Fitting a nanobody to a PIN domain-containing protein

The site on this PIN domain-containing protein poses a problem of mixed chemistry. Strands offer backbone polar groups and small side chains, helices bring both charged and aliphatic residues, and a loop carries a tryptophan. A binder has to cover the nonpolar patches while finding partners for the polar groups it shields from water. Every structure and binding outcome here is a computational prediction, and none comes from an assay.

Target: MRTIFIDTWGWINLFNRQECHHQQVSQIYQDIRNTHGTIITTDYVLDEVYTLLFKRVPFETAQKALEAISEAIERGYVSVIWMTPERFEATQELRRKFHDKPNISFTDLSSMVVMRELGISEILTGDAHFTHVGMGFVLLP

Starting nanobody: QVQLQESGGGLVQPGGSLRLSCAASGSISSMNVLGWYRQPPGKQREWVATILLNGGLFYADSVKGRFAISRDNAKNTVYLQMNDLKPEDTAVYYCNAQRGINQSWGQGTQVTVSS

Co-folded model of the target and the binder:
Amino acid sequence: MRTIFIDTWGWINLFNRQECHHQQVSQIYQDIRNTHGTIITTDYVLDEVYTLLFKRVPFETAQKALEAISEAIERGYVSVIWMTPERFEATQELRRKFHDKPNISFTDLSSMVVMRELGISEILTGDAHFTHVGMGFVLLP
Amino acid sequence: QVQLQESGGGLVQPGGSLRLSCAASGSISSMNVLGWYRQPPGKQREWVATILLNGGLFYADSVKGRFAISRDNAKNTVYLQMNDLKPEDTAVYYCNAQRGINQSWGQGTQVTVSS
Repeated sequence: MRTIFIDTWGWINLFNRQECHHQQVSQIYQDIRNTHGTIITTDYVLDEVYTLLFKRVPFETAQKALEAISEAIERGYVSVIWMTPERFEATQELRRKFHDKPNISFTDLSSMVVMRELGISEILTGDAHFTHVGMGFVLLP
Repeated sequence: QVQLQESGGGLVQPGGSLRLSCAASGSISSMNVLGWYRQPPGKQREWVATILLNGGLFYADSVKGRFAISRDNAKNTVYLQMNDLKPEDTAVYYCNAQRGINQSWGQGTQVTVSS
């Protein structure tokens, strides 16, 4: 069973048709769904997604995206991993380890913690930071 | 909120087996994420195993091939079958269930593996 992580960039490109990578991201998402794969994300990622969608697209478009995400979660296509105190502390540790890379956001570090914990290597993102940390992550597309 | 109750912990010799149960006060059939965690003595709680709504299974490297998570939706129960137990498996084991924004933890059950 294929498992991928989707970060903020991935969700935005999925739901905003005007993003230049929308078509590629949509195809990857559809392929995972059609092969009964597993999609993982976090509450921190969704916080960013919900914030950005309402800033970048019309209200009704953002509302439909939220409804689609909620339905995917309810039906089990997408699983949301909550940031626990333990994951938060592990994220702080990664912040200290990668002190030389201040442009990696805390949310990205928290995603790395979850991916490491669950053994997930593939991430749907446009952020090359995931390849710069030497943790074996592979970018999609 | 679903309430969770773990059971099945105890004292076991190395190489032995235990089966942990986690009984839920309500339906687990719609729970997106069900999992087991453990807290070894003097350490932070760590993830052990996860079963997703679509049947996806994930295990920490330290327990792969020895532990098996399962769910019985009719009994509203999550299980952790632990085989070939080692002293480093000694911990309080916690069950976790998540649906949407709701997350529930059990109070834990002690597993002790000593020679």

Numbering is sequential along each chain, with no antibody scheme applied. In the starting model, the binder's CDR1 meets target I73, CDR2 lies across target T3, T38, G76 and S79, and CDR3 gathers around target W82. The framework reaches helical target residues, including E86, E89, E117 and L118. Each step makes substitutions in the template, meaning the best design so far, and is judged against it.

Step 1. In terms of binding the target, I101P in CDR3 is predicted to leave the binder on par with the template. Proline rests against target W82 as isoleucine does, and either offers a nonpolar surface suited to an indole ring. Elsewhere, binder Q44 loses its hydrogen bond to target E89, and binder R45 and Q103 lose their packing against target E86 and W82 respectively, at no evident net cost. The starting design remains the template.

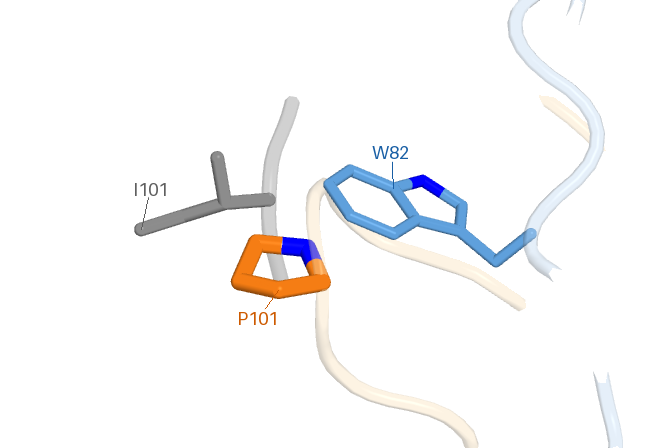
Binder I101P beside target W82, with the old side chain in gray, the new one in orange and target residues in blue, as in all the close-ups. Dashes in these pictures mark polar contacts in a single prediction; the description keeps to bonds found in a majority of the models.

Step 2. With G56A in CDR2 and Q98R in CDR3, the binder is predicted to underperform the template. Binder G56 only grazes target M1, whereas Q98 hydrogen-bonds to the backbone of target V80 and lies against W82. The variant cannot be placed reliably, so its contacts are unknown. Giving up the glutamine's hydrogen bond could be the cost, but the substitutions are not separated, and neither is kept here.

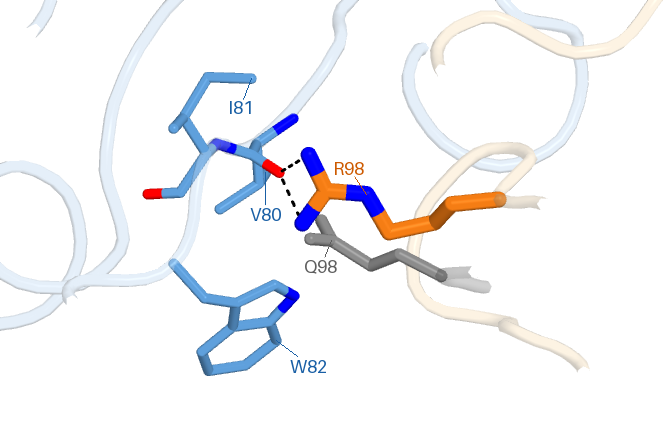
Binder Q98R with target V80, I81 and W82.

Step 3. Carrying V33Q in CDR1 along with G56A and Q98R, the binder is expected to bind far more readily. Binder V33 only brushes target S79, V80 and I81, but Q33 hydrogen-bonds to the V80 backbone. Binder A56 now sits against target T38, and R98 keeps contact with W82 without the bond Q98 made to V80. Binder N32 loses its hydrogen bond to the target I73 backbone, and the R45 and Q103 packing goes too. Since only V33Q separates this variant from the previous one, it accounts for the turnaround in this background, plausibly by giving the target backbone the partner that Q98R removes. All three enter the template.

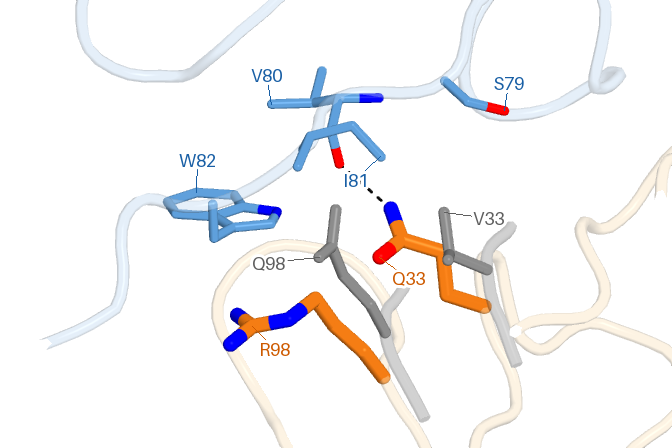
Binder Q98R and V33Q with target S79, V80, I81 and W82.

Step 4. On making N32M in CDR1 with L52Q and A56R in CDR2, predicted binding goes down sharply. In the template, binder N32 skims target I73, L52 lies against S79 and A56 against T38. The variant has no dependable docked model. A polar amide replacing leucine, or a long cation replacing a methyl, could disturb the CDR2 fit, but no single substitution can be blamed. The template stands.

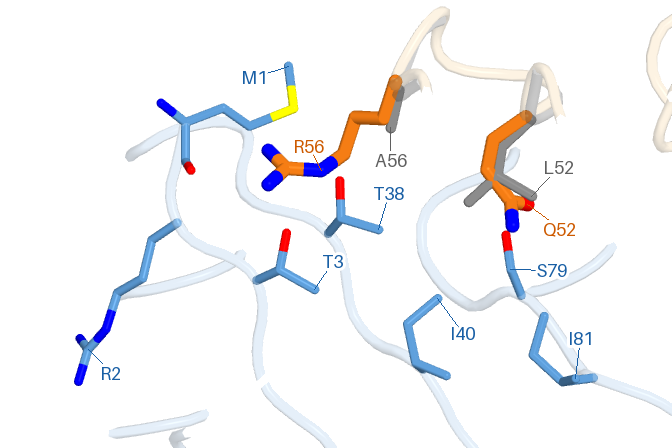
Binder A56R and L52Q laid onto the earlier design's pose, near target T3, T38, I40, S79 and I81.

Step 5. For binding the target, R99K in CDR3 makes the binder superior to the template in the prediction. Binder R99 forms a salt bridge with target E74, whereas lysine keeps the charge but hardly reaches that glutamate. The contacts do not explain the gain. An exposed salt bridge may be worth little once desolvation and side-chain ordering are paid for. K99 is carried forward.

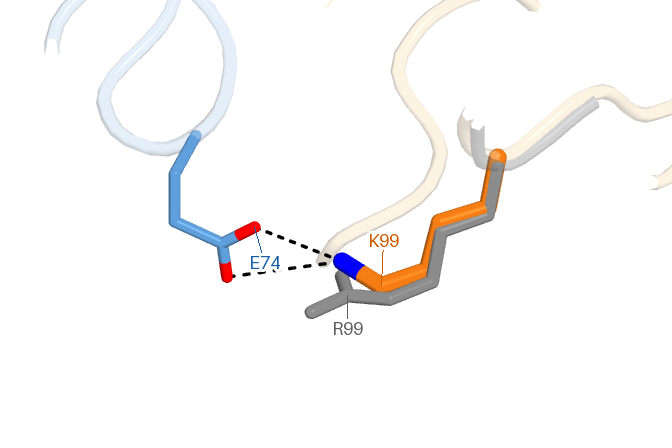
Binder R99K with target E74.

Step 6. With I101P, now in the updated background, the binder is computed to perform like the template. Once again proline and isoleucine both lie against target W82, which suggests that the ring is about as well served by either shape. The template keeps I101.

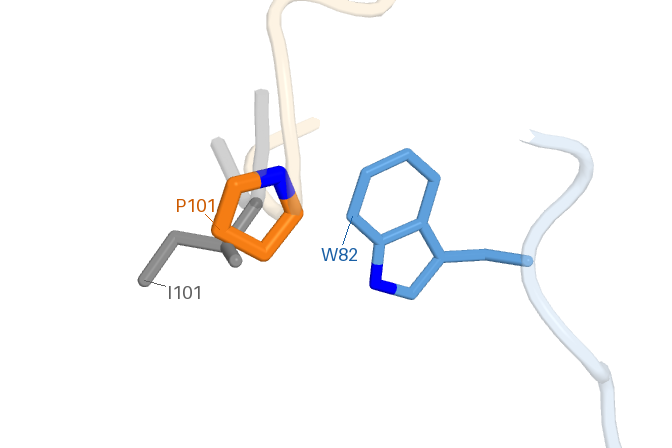
Binder I101P with target W82.

Step 7. Given F58V in CDR2 and G100M in CDR3, the binder is predicted to bind far less readily. Binder F58 spans target T3 and L118, and the G100 backbone hydrogen-bonds to target W82. No trustworthy placement emerges for the variant. Valine may be too short to cover the same patch, and methionine may crowd the loop, but their effects cannot be told apart. Both are dropped.

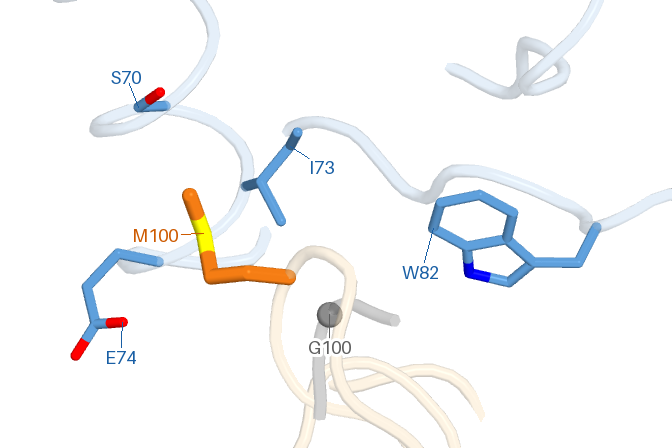
Binder G100M with target S70, I73, E74 and W82.

Step 8. With N32D in CDR1 and F58I and Y59W in CDR2, modelled binding falls steeply. Binder N32 and Y59 make only glancing contact with target I73 and E117 respectively, while F58 covers T3 and L118. The variant's position on the target is uncertain. It loses the phenyl ring, adds a charge near a nonpolar residue and enlarges an aromatic side chain, any of which could hurt. None is kept.

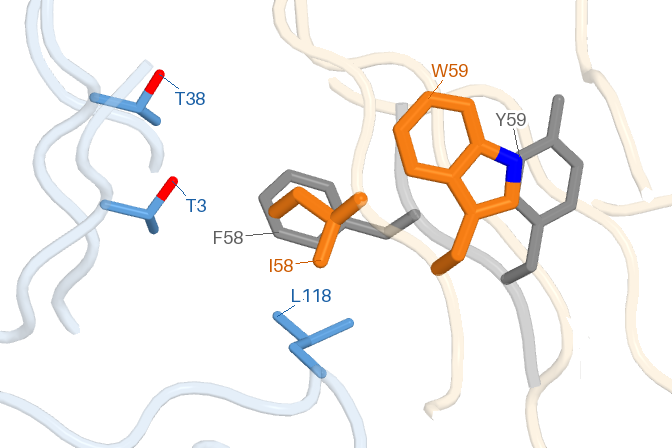
Binder F58I and Y59W with target T3, T38 and L118.

Step 9. As far as binding goes, S29A in CDR1 is expected to leave the binder level with the template. Neither serine nor alanine makes a persistent contact with the target, so removing the hydroxyl apparently costs the interface nothing. The template is unchanged.

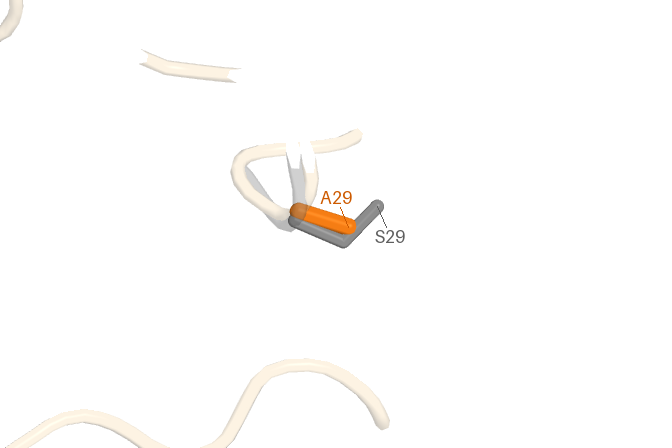
Binder S29A, with no target residue close enough to be drawn.

Step 10. With S29A and F58L together, the binder is predicted to fall short of the template. Binder position 29 still stays clear of the target. L58 keeps the contact with target L118 but loses the one phenylalanine makes with T3. Since S29A alone is neutral, F58L is the likely cause, and I infer that this patch needs the reach and flat face of the ring as well as hydrophobicity. Neither substitution is retained.

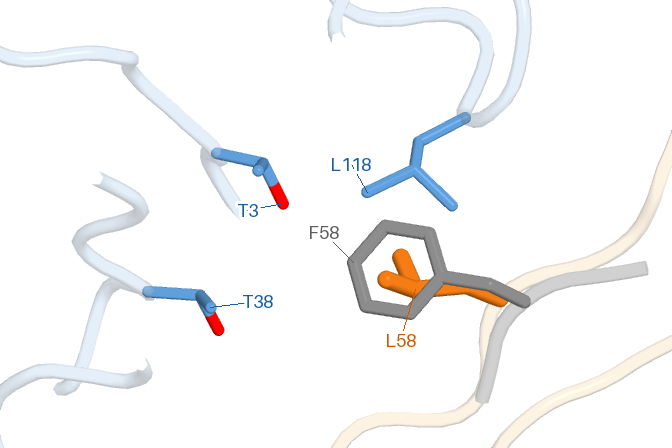
Binder F58L with target T3, T38 and L118.

Step 11. Bearing N32G alone, the binder is computed to bind much less readily. Asparagine makes only marginal contact with target I73, and glycine has no lasting target contact at all. The backbone hydrogen bond from binder G100 to target W82 also disappears. That loss in another loop suggests that N32 helps hold CDR1 and CDR3 in shape, a role that would also fit the outcomes of the variants containing M32 or D32. N32 stays.

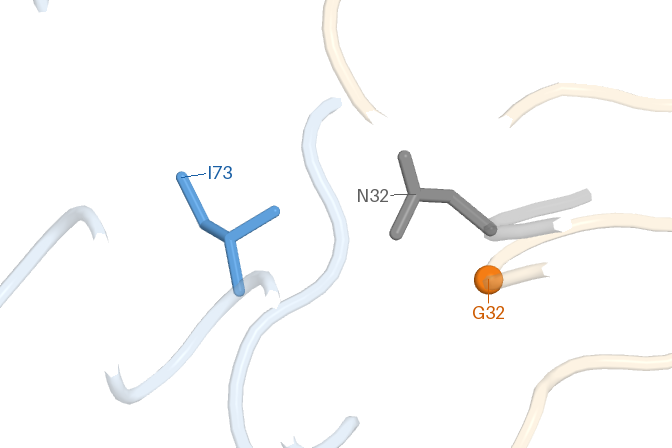
Binder N32G with target I73.

Step 12. For N32M, L52Q and L53Y combined, predicted binding drops a long way. Besides the light touch of binder N32 on target I73, the template has its CDR2 leucines, L52 and L53, against target S79 and G76. The variant finds no convincing binding position. Tyrosine may be too bulky there, but N32M and L52Q also appear in the steep decline of step 4, so L53Y cannot be judged separately. The template is retained.

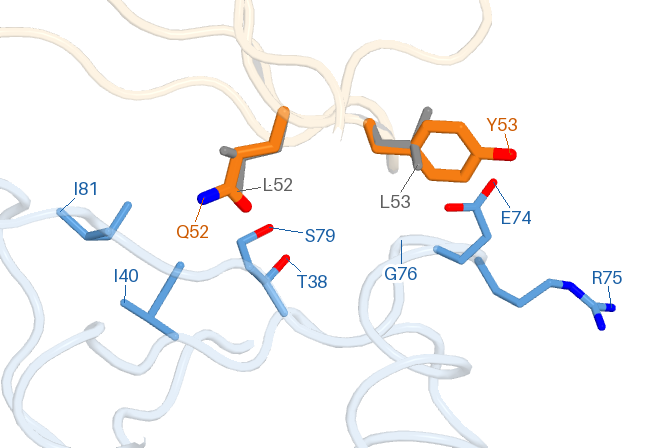
Binder L53Y and L52Q laid onto the earlier design's pose, near target T38, I40, G76 and S79.

Step 13. In terms of binding, L52H, K99T and G100M are predicted to make the binder far inferior to the template. They alter the binder's leucine against target S79, its lysine near E74 and the glycine whose backbone bonds to W82. The model cannot settle on a complex, so there are no new contacts to read. Both variants containing G100M fare badly, though it always comes with other changes. All three are discarded.

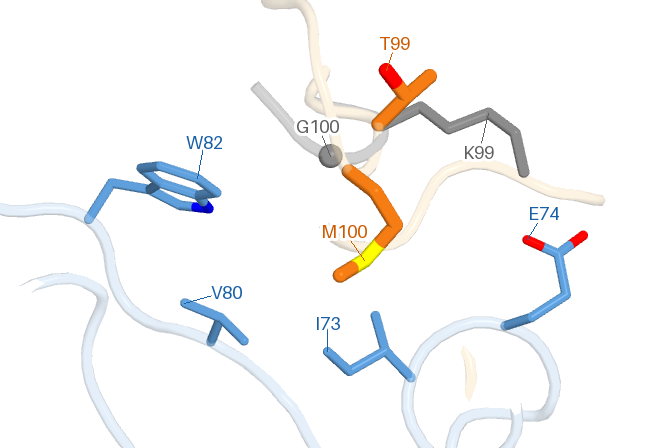
Binder G100M and K99T laid onto the earlier design's pose, near target I73, E74, V80 and W82.

Step 14. With I101R, the binder is expected to perform much like the template. Arginine also lies against target W82, as its methylenes and flat guanidinium are well able to do. Three quite different side chains now give similar predictions here, suggesting a permissive position. I101 remains.

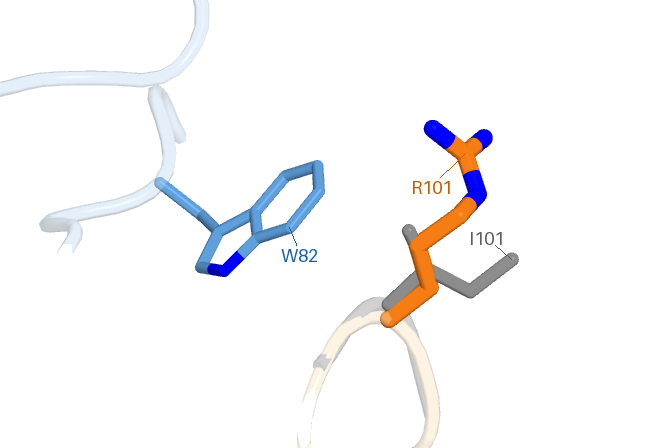
Binder I101R with target W82.

Step 15. Carrying R98W, the binder is predicted to bind less readily. Tryptophan keeps the contact with target W82 and adds one with T84, so the contacts alone do not account for the decline. A flexible cation may suit the target's indole better than a second rigid ring does. The template keeps R98.

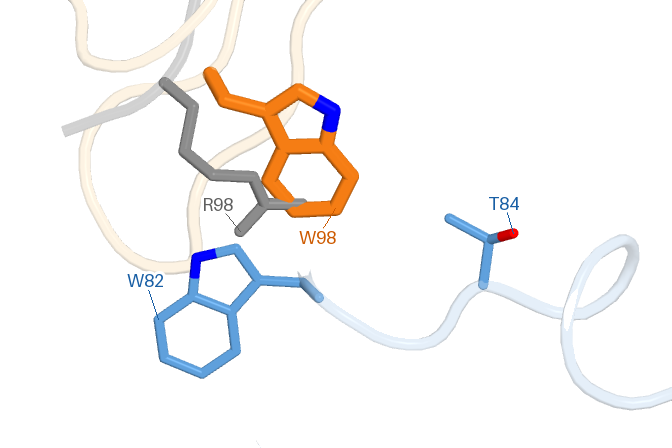
Binder R98W with target W82 and T84.

Step 16. On substituting L53A in CDR2, computed binding goes down heavily. Binder L53 lies over target G76, and with alanine the complex can no longer be modelled with confidence. Because glycine has no side chain, the binder must supply the bulk to cover that stretch of backbone, and a methyl is probably too small. L53 is kept.

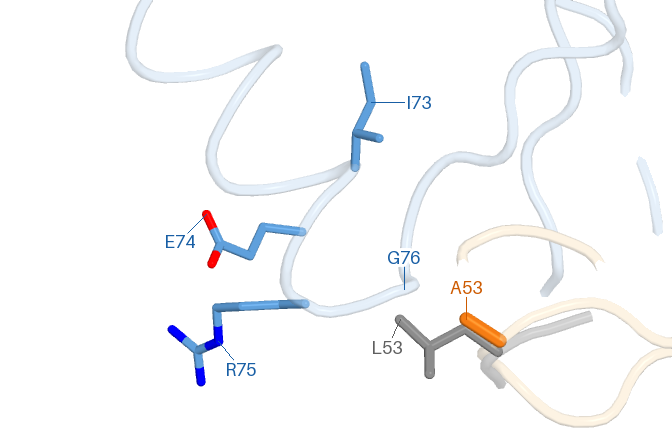
Binder L53A with target I73, E74, R75 and G76.

Step 17. For binding the target, I101P with N102R in CDR3 is predicted to put the binder ahead of the template. Proline maintains the contact with target W82, while neither asparagine nor arginine at binder position 102 holds a steady target contact. I101P alone is neutral on this same template in step 6, so the gain points to N102R, at least alongside proline. The contacts do not explain it, though loop conformation or longer-range electrostatics might. Both join the template.

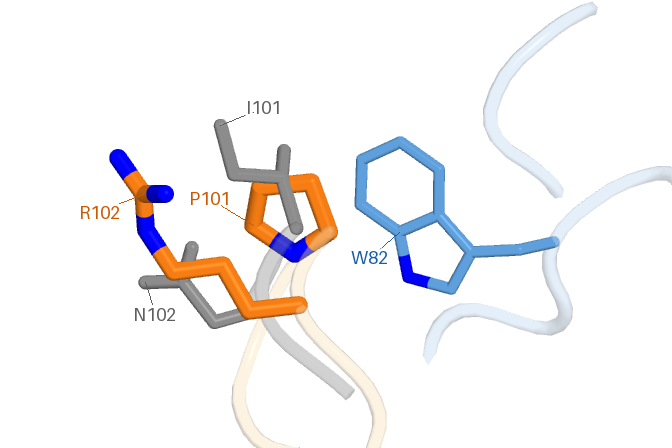
Binder I101P and N102R with target W82.

Step 18. With N54Q in CDR2 and G100D in CDR3, the binder is modelled as performing like the template. Binder N54 hydrogen-bonds to target T38, whereas the longer Q54 bonds to the backbone of R75 and rests against G76. Binder D100 hydrogen-bonds to target W82 and lies against it, in place of the glycine's backbone bond. Each position thus keeps a polar partner, which may explain the even result, although opposing effects could cancel. Neither is adopted.

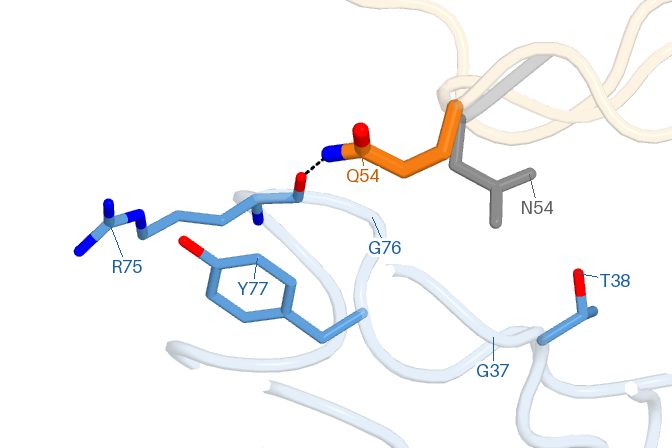
Binder N54Q with target G37, T38, R75, G76 and Y77.

The best design is the one from step 17, carrying V33Q, G56A, Q98R, R99K, I101P and N102R. It is predicted to bind far better than the starting nanobody, and its interface is modelled with confidence.

Final nanobody: QVQLQESGGGLVQPGGSLRLSCAASGSISSMNQLGWYRQPPGKQREWVATILLNGALFYADSVKGRFAISRDNAKNTVYLQMNDLKPEDTAVYYCNARKGPRQSWGQGTQVTVSS

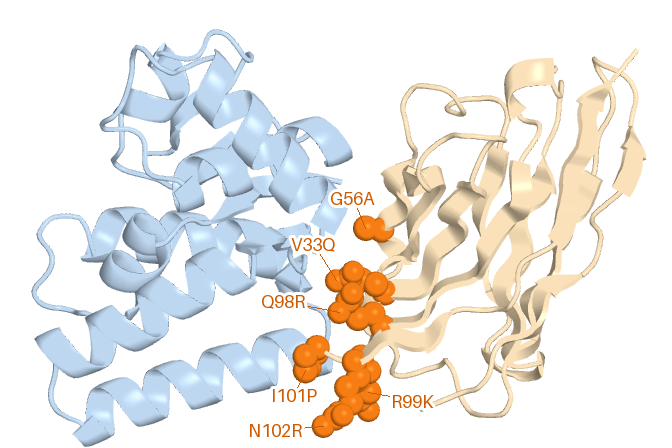
The whole final complex, with the target in pale blue, the binder in pale orange and side chains that differ from the start as orange spheres.

The predictions favor a binder that satisfies the target's V80 backbone and surrounds its W82. Glutamine at binder position 33 supplies the backbone hydrogen bond, while R98 and P101 lie against the indole and G100 hydrogen-bonds to that tryptophan. Position 101 accepts isoleucine, proline or arginine, and position 100 tolerates aspartate, at least alongside Q54. In CDR2, the favored design has leucines at 52 and 53 over target S79 and G76, an amide at 54 and a small alanine at 56 against T38, and phenylalanine at 58 spanning T3 and L118. Framework W47 covers target E117 and L118.

The predictions also favor keeping binder N32 despite its slight contact, and prefer lysine at 99 and, alongside P101, arginine at 102, for reasons the contacts leave open. They argue against trimming binder N32, L53 or F58, against tryptophan at 98, and against the G56A and Q98R pair without Q33. Polar replacements at 52, arginine at 56 and methionine at 100 are suspect, but are seen only in combination with other substitutions.